Side-chain replacements in a minibinder against a HicA family toxin

The target is an addiction module toxin of the HicA family from a Bacteroidales bacterium.

Target sequence: MKFKIKINEDTSFSDIRLELENLRAAPVTEIPLNHLRKIIEFLGASEVPASGSSVRFRHHILDDHPYYHGYFQIHKIHKGGDKDQIKKNDYSRILHPTLITIIELLEK

Starting binder sequence: DIKEVYRRNPAFRRNLKAQRLFVRYFALLLRREQGEGGADFLRAEEEFEREFRELLAEIEAEQRRRQ

The two are predicted to dock like this:
């Protein structure tokens, strides 16, 4: 299974939605954190300081969201260097719906 | 203000370049919040404002031609 999305000037929100679903449907237990970082940054978020194994992001489009209040985070699995991973279940339950919400807000 | 134009103008919202500018707007807000303010950042803001004005003018001109 190839996890590398090709993000460029022609990448649409529909392309991102498809990749997010492909990741949720993939027969894997972990997803590379850096792959998700590319998607998150493409949508206009930035990583911010967090403690421990938390990876935290800021997006101003979420400032008025009643649940997110401008931030979202997820726990990482430490592998070192560029190899950190996200549990598939945490992606599916936490990160996937957050990123879909951001895309919906960007399209309105 | 790009947020107001984006909200009020469906032709702008549907334009792929405008969607990319809207994402870039949020990225610039984050850079400022994180303390950027040097010459490179100010140039990025000026480029954004120029591109926004040019795209909006282009879209508005297209709308007038089709009416």

All structures and outcomes here are computed rather than measured, with each effect judged by comparing predicted interfaces.

1. For this binder, Q19Y + F26Y is predicted to hinder binding severely. In the starting design, Q19 on helix 3 rests against target F13, and F26 on the same helix lies among target H59, H60, I61 and L106. The variant cannot be placed reliably on the target. An added hydroxyl may fit poorly at position 26, but either tyrosine could be responsible. The starting design remains the current lead.

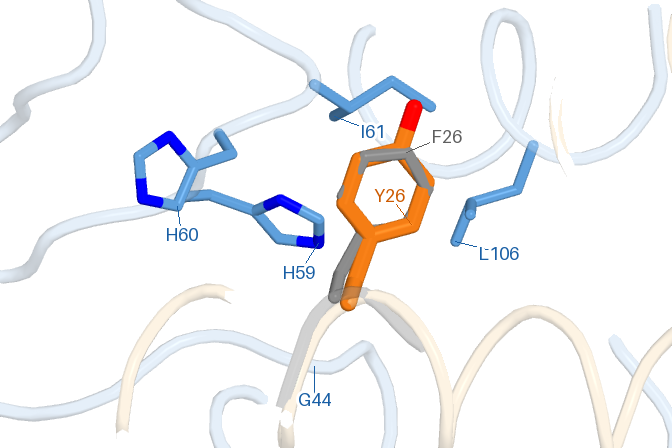
F26Y near target H59, H60, I61 and L106, overlaid on the earlier pose, with the old side chain gray, the new one orange and target residues blue. In every panel, a dashed line is a polar contact in that particular model; a bond that most other predictions lack is treated as absent in the text.

2. Following A27K, the binder is expected to bind more tightly. A27 on helix 3 only grazes target G44. The longer lysine packs against G44 and donates a hydrogen bond to the backbone of target E41, while binder Q34 gains a hydrogen bond to target S46. Reaching a backbone oxygen that alanine cannot use probably explains the gain. A27K is carried forward.

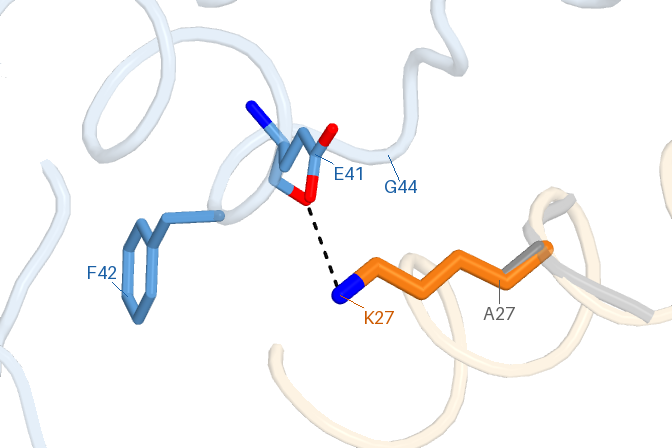
A27K beside target E41, F42 and G44.

3. With L16P + E51R, predicted binding weakens. L16 on helix 3 touches target S12, a contact that proline gives up. Position 51 on helix 4 has no lasting contact with either side chain. The cost could come from the lost packing or from an indirect effect of the charge reversal, and neither replacement is kept.

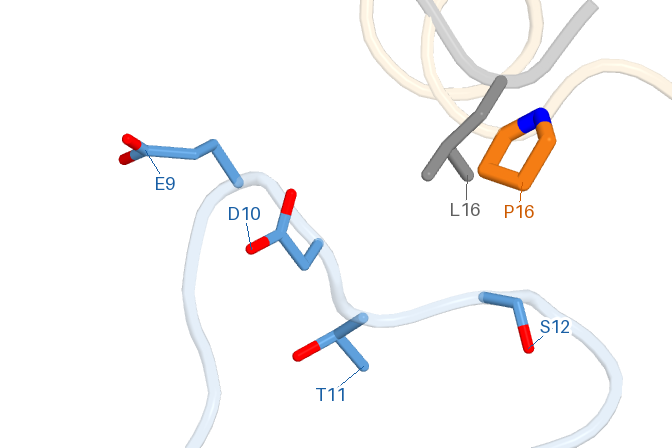
L16P beside target E9, D10, T11 and S12.

4. The likely effect of V23S is that binding gets much weaker. V23 on helix 3 packs against target F13 and L106, both hydrophobic, and with serine no dependable binding pose emerges. A small polar side chain presumably covers these residues poorly, and its hydroxyl is costly to remove from water. Valine stays.

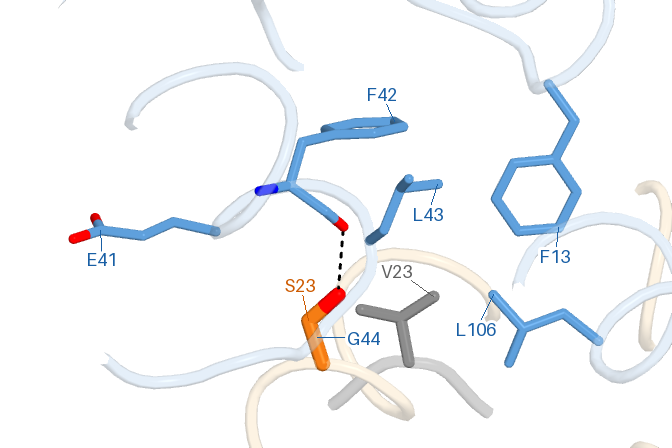
V23S among target F13, F42, L43 and L106.

5. The R13L + L30Y variant is assessed next, and its modelled binding is weaker than that of the current lead. On helix 2, position 13 shifts from target K108 to E107. On helix 3, Y30 keeps target S46 and R58 but trades A45 and H60 for V48. Binder Y6 and V23 both lose hold of target L106, which may outweigh the new contacts made by binder Q19 and E33. The pair is dropped.

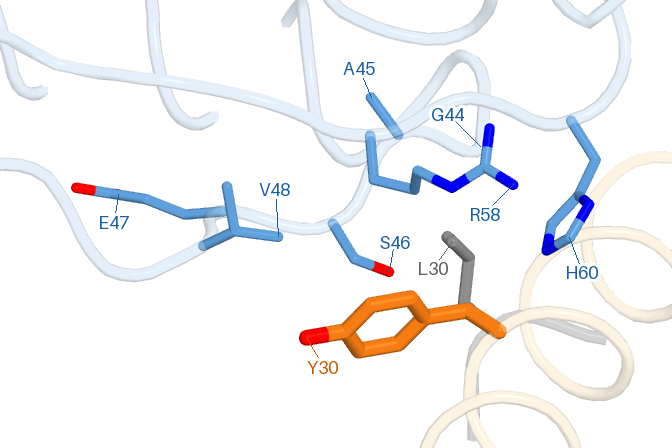
L30Y near target A45, S46, V48, R58 and H60.

6. For this binder, R13Q + L30K is predicted to hinder binding greatly. In the current lead, R13 leans on target K108, and L30 covers target A45, S46, R58 and H60. The variant has no trustworthy pose. Lysine would bring a positive charge close to target R58, a plausible penalty, though R13Q may contribute too.

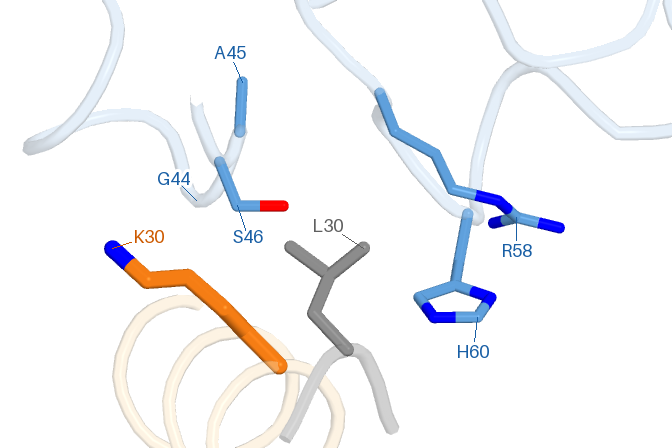
L30K near target A45, S46, R58 and H60.

7. Following L16R + F26N, the binder is expected to bind less tightly. R16 keeps target S12 and adds packing and a backbone hydrogen bond at target D10. N26, however, retains only target H59, giving up the ring's contacts with H60, I61 and L106. That lost packing probably costs more than the arginine gains, and the current lead stands.

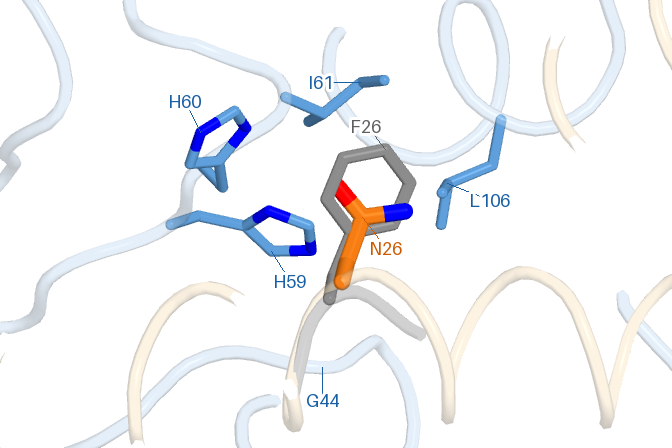
F26N among target H59, H60, I61 and L106.

8. With E33R, computed binding weakens sharply. E33 on helix 3 forms a salt bridge with target R58, whereas the arginine variant finds no convincing position on the target. This single replacement turns a pair of opposite charges into a pair of like ones, which suggests that the salt bridge matters. Glutamate is retained.

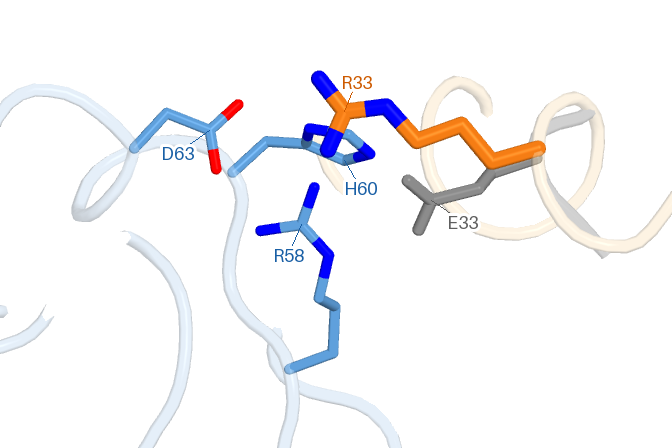
E33R near target R58, H60 and D63, overlaid on the earlier pose.

9. The likely effect of F26M + L29K is that binding gets far weaker. F26 and its helix 3 neighbor L29 both touch target H60, and the variant's placement is too uncertain to show new contacts. Exchanging a flat ring for a flexible chain and a leucine for a charged residue may dismantle their shared nonpolar surface, but the two effects cannot be separated.

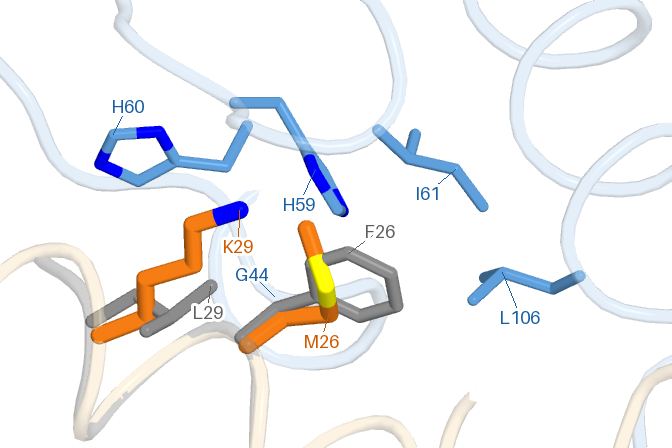
F26M + L29K near target H59, H60, I61 and L106, overlaid on the earlier pose.

10. This round assesses L29I, whose predicted binding is far weaker than that of the current lead. Isoleucine still touches target H60. Binder E33 gains a hydrogen bond to that histidine, and binder Q34 loses its bond to target S46. These small shifts do not explain so large a drop. Isoleucine branches closer to the backbone than leucine and may suit this helical site less well.

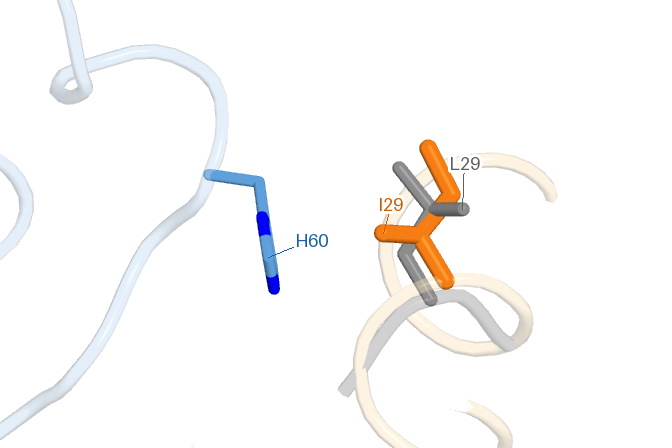
L29I beside target H60.

11. For this binder, Q19K + V23D is predicted to hinder binding badly. Q19 and V23 both lie against target F13, with V23 also reaching target L106, and the variant yields no reliable complex. Burying a charged aspartate there is probably unfavorable, in line with the serine result in round 4, although Q19K may share the blame.

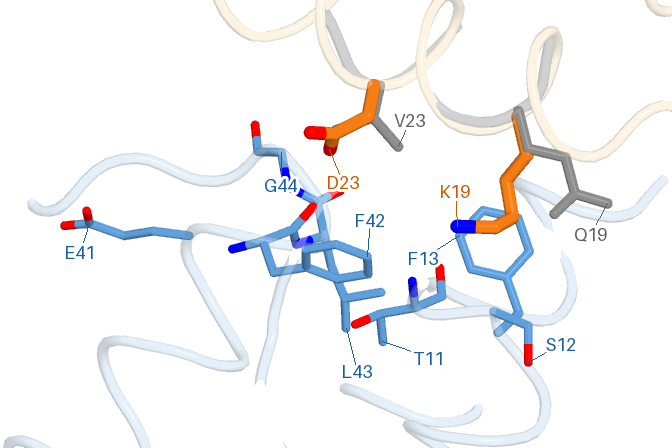
Q19K + V23D near target S12, F13, F42 and L43, overlaid on the earlier pose.

12. Following L16I + Q34N, the binder is expected to bind about as tightly as the current lead. I16 keeps target S12 and adds D10, while the shorter N34 on helix 3 loses the hydrogen bond to target S46. Binder E33 gains one to target H60. These changes either offset each other or matter little, and the pair is not adopted.

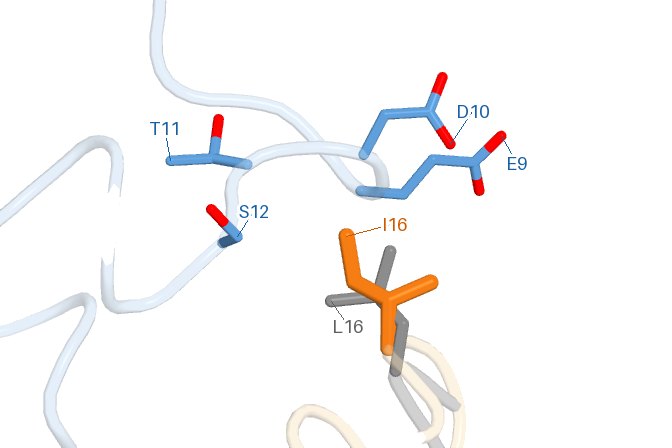
L16I beside target E9, D10, T11 and S12.

13. With K3R + L30F, modelled binding improves. K3 on helix 1 has no stable contact, and R3 only brushes target I61. F30 keeps target S46 and R58 and exchanges A45 and H60 for V48. Binder E33 now packs against target H60, and binder K27 moves its backbone hydrogen bond from target E41 to A45. An aromatic ring may suit the valine and arginine here. Yet Y30 touches the same residues in round 5, and both variants lose packing on target L106, so the difference may lie in the hydroxyl or the accompanying replacements. K3R and L30F both join the current lead.

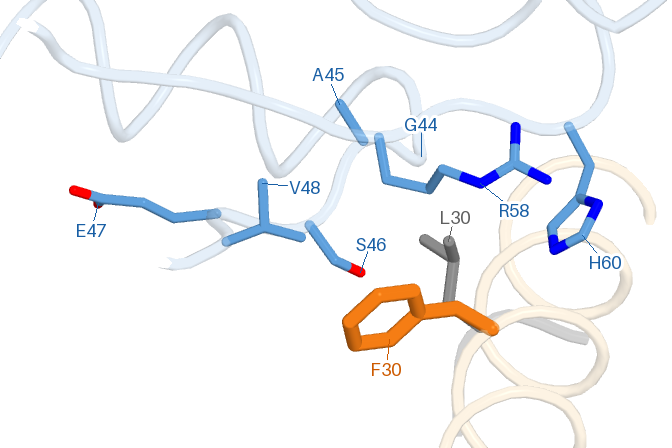
L30F near target A45, S46, V48, R58 and H60.

14. The likely effect of L16P + V23S is that binding gets much weaker. L16 packs against target D10 and S12 in the current lead, but proline only skims them. S23 forms a hydrogen bond to the backbone of target F42 in place of valine's packing on F13 and L43. Binder Y6 and R13 also lose contacts with target L106 and K108, respectively. Round 4 points to serine as the main cause.

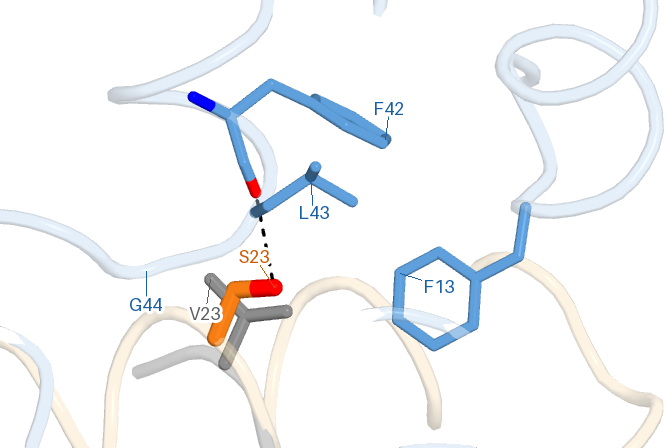
V23S among target F13, F42, L43 and G44.

15. The variant assessed here is R8E + V23S, and its computed binding is far weaker than that of the current lead. Position 8 on helix 1 makes no persistent contact before or after. S23 again swaps hydrophobic packing for a bond to the backbone of target F42. The recurring loss suggests that a new hydrogen bond does not repay the nonpolar contact given up at this site.

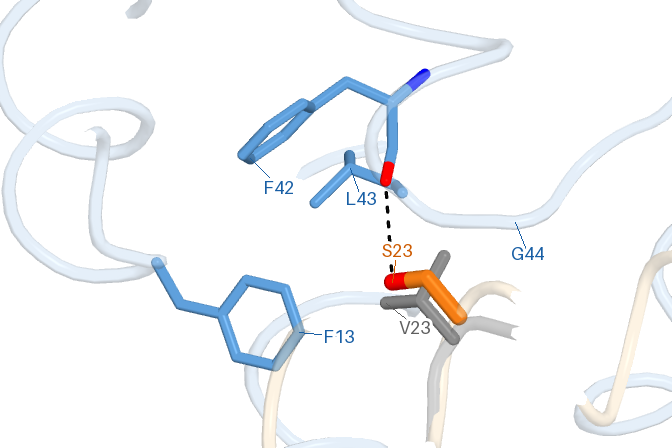
V23S beside target F13, F42, L43 and G44.

16. For this binder, R20N + F30L is predicted to hinder binding strongly. N20 on helix 3 preserves arginine's hydrogen bond to the backbone of target E9 but not its packing there. L30 regains target A45 and H60 and loses V48, while binder E33 stops packing on target H60. This fits a preference for phenylalanine at position 30, though R20N prevents a clean test.

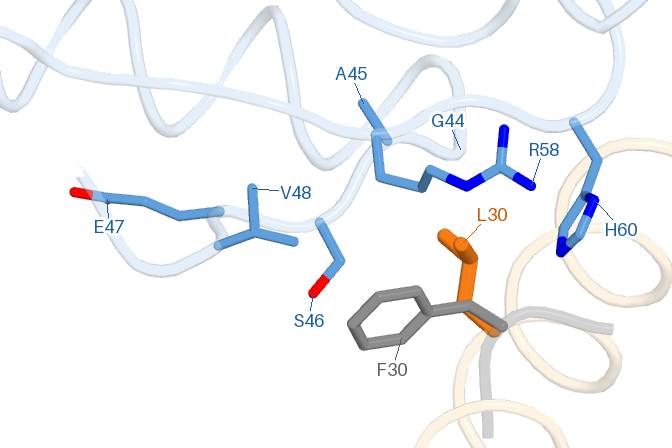
F30L near target A45, S46, V48, R58 and H60.

17. Following L16P + F22Y, the binder is expected to bind more tightly. P16 lets go of target D10 and S12, while Y22 on helix 3 lies against target L106 as phenylalanine does. Binder Y6 regains packing on target L106 and K108, and binder V23 returns to L106, although binder K27 loses its bond to target A45. Better seating around L106 may explain the gain. Proline is often tolerated near the start of a helix, but L16P also appears in the losses of rounds 3 and 14, and neither replacement is tested alone. Both are carried forward.

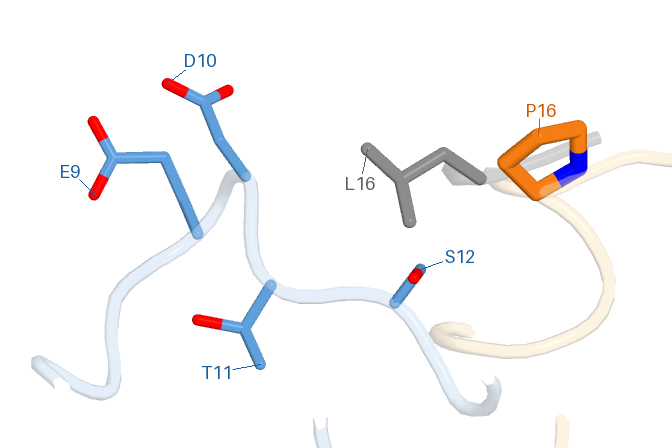
L16P near target E9, D10, T11 and S12.

18. With R3Q + F26L, predicted binding weakens greatly. Q3 loses only a glancing contact with target H60. L26 keeps target I61 but no longer reaches H59, H60 or L106, and binder V23 comes away from target F13 and L106. Leucine seems unable to stand in for the broad ring despite being hydrophobic, though R3Q may also play a part. The pair is rejected.

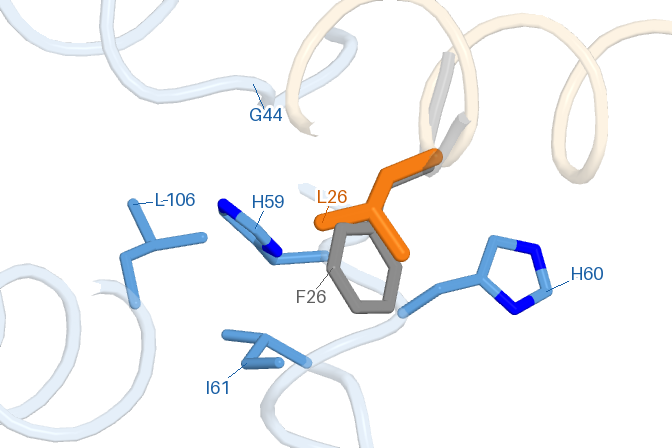
F26L among target H59, H60, I61 and L106.

The best design overall comes from round 17. It carries K3R + L16P + F22Y + A27K + L30F, has a confidently modelled interface, and is predicted to bind far better than the starting design.

Final binder sequence: DIREVYRRNPAFRRNPKAQRLYVRYFKLLFRREQGEGGADFLRAEEEFEREFRELLAEIEAEQRRRQ

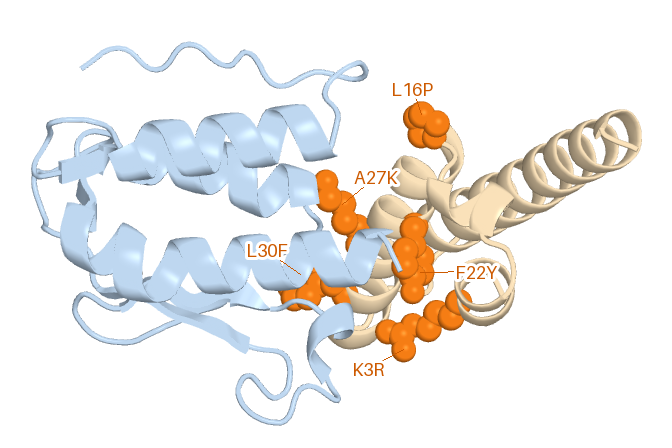
The final complex, with the target pale blue, the binder pale orange and side chains that differ from the start as orange spheres.

Against this target, the predictions favor a binder whose helix 3 presents a nonpolar face bordered by polar contacts. Binder position 23 suits a compact hydrophobic residue, valine, against target F13, L43 and L106. Position 26 suits phenylalanine against target H59, H60, I61 and L106, and position 29 suits leucine against target H60. Position 33 favors a negative charge opposite target R58, and lysine at 27 reaches the target backbone at E41. Phenylalanine at 30, against target S46, V48 and R58, and tyrosine at 22, against target L106, also belong to the favored design, though each arrives with a second replacement. From outside helix 3, binder Y6 and R13 hold the target's end around L106 and K108.

The predictions argue most clearly against serine at binder position 23, isoleucine at 29 and arginine at 33, each tested alone. Paired replacements also caution against aspartate at 23, lysine at 29 or 30, and exchanging F26 for tyrosine, asparagine, methionine or leucine. The contacts of binder position 16 appear dispensable, so preserving the central packing and the salt bridge takes priority over adding contacts there.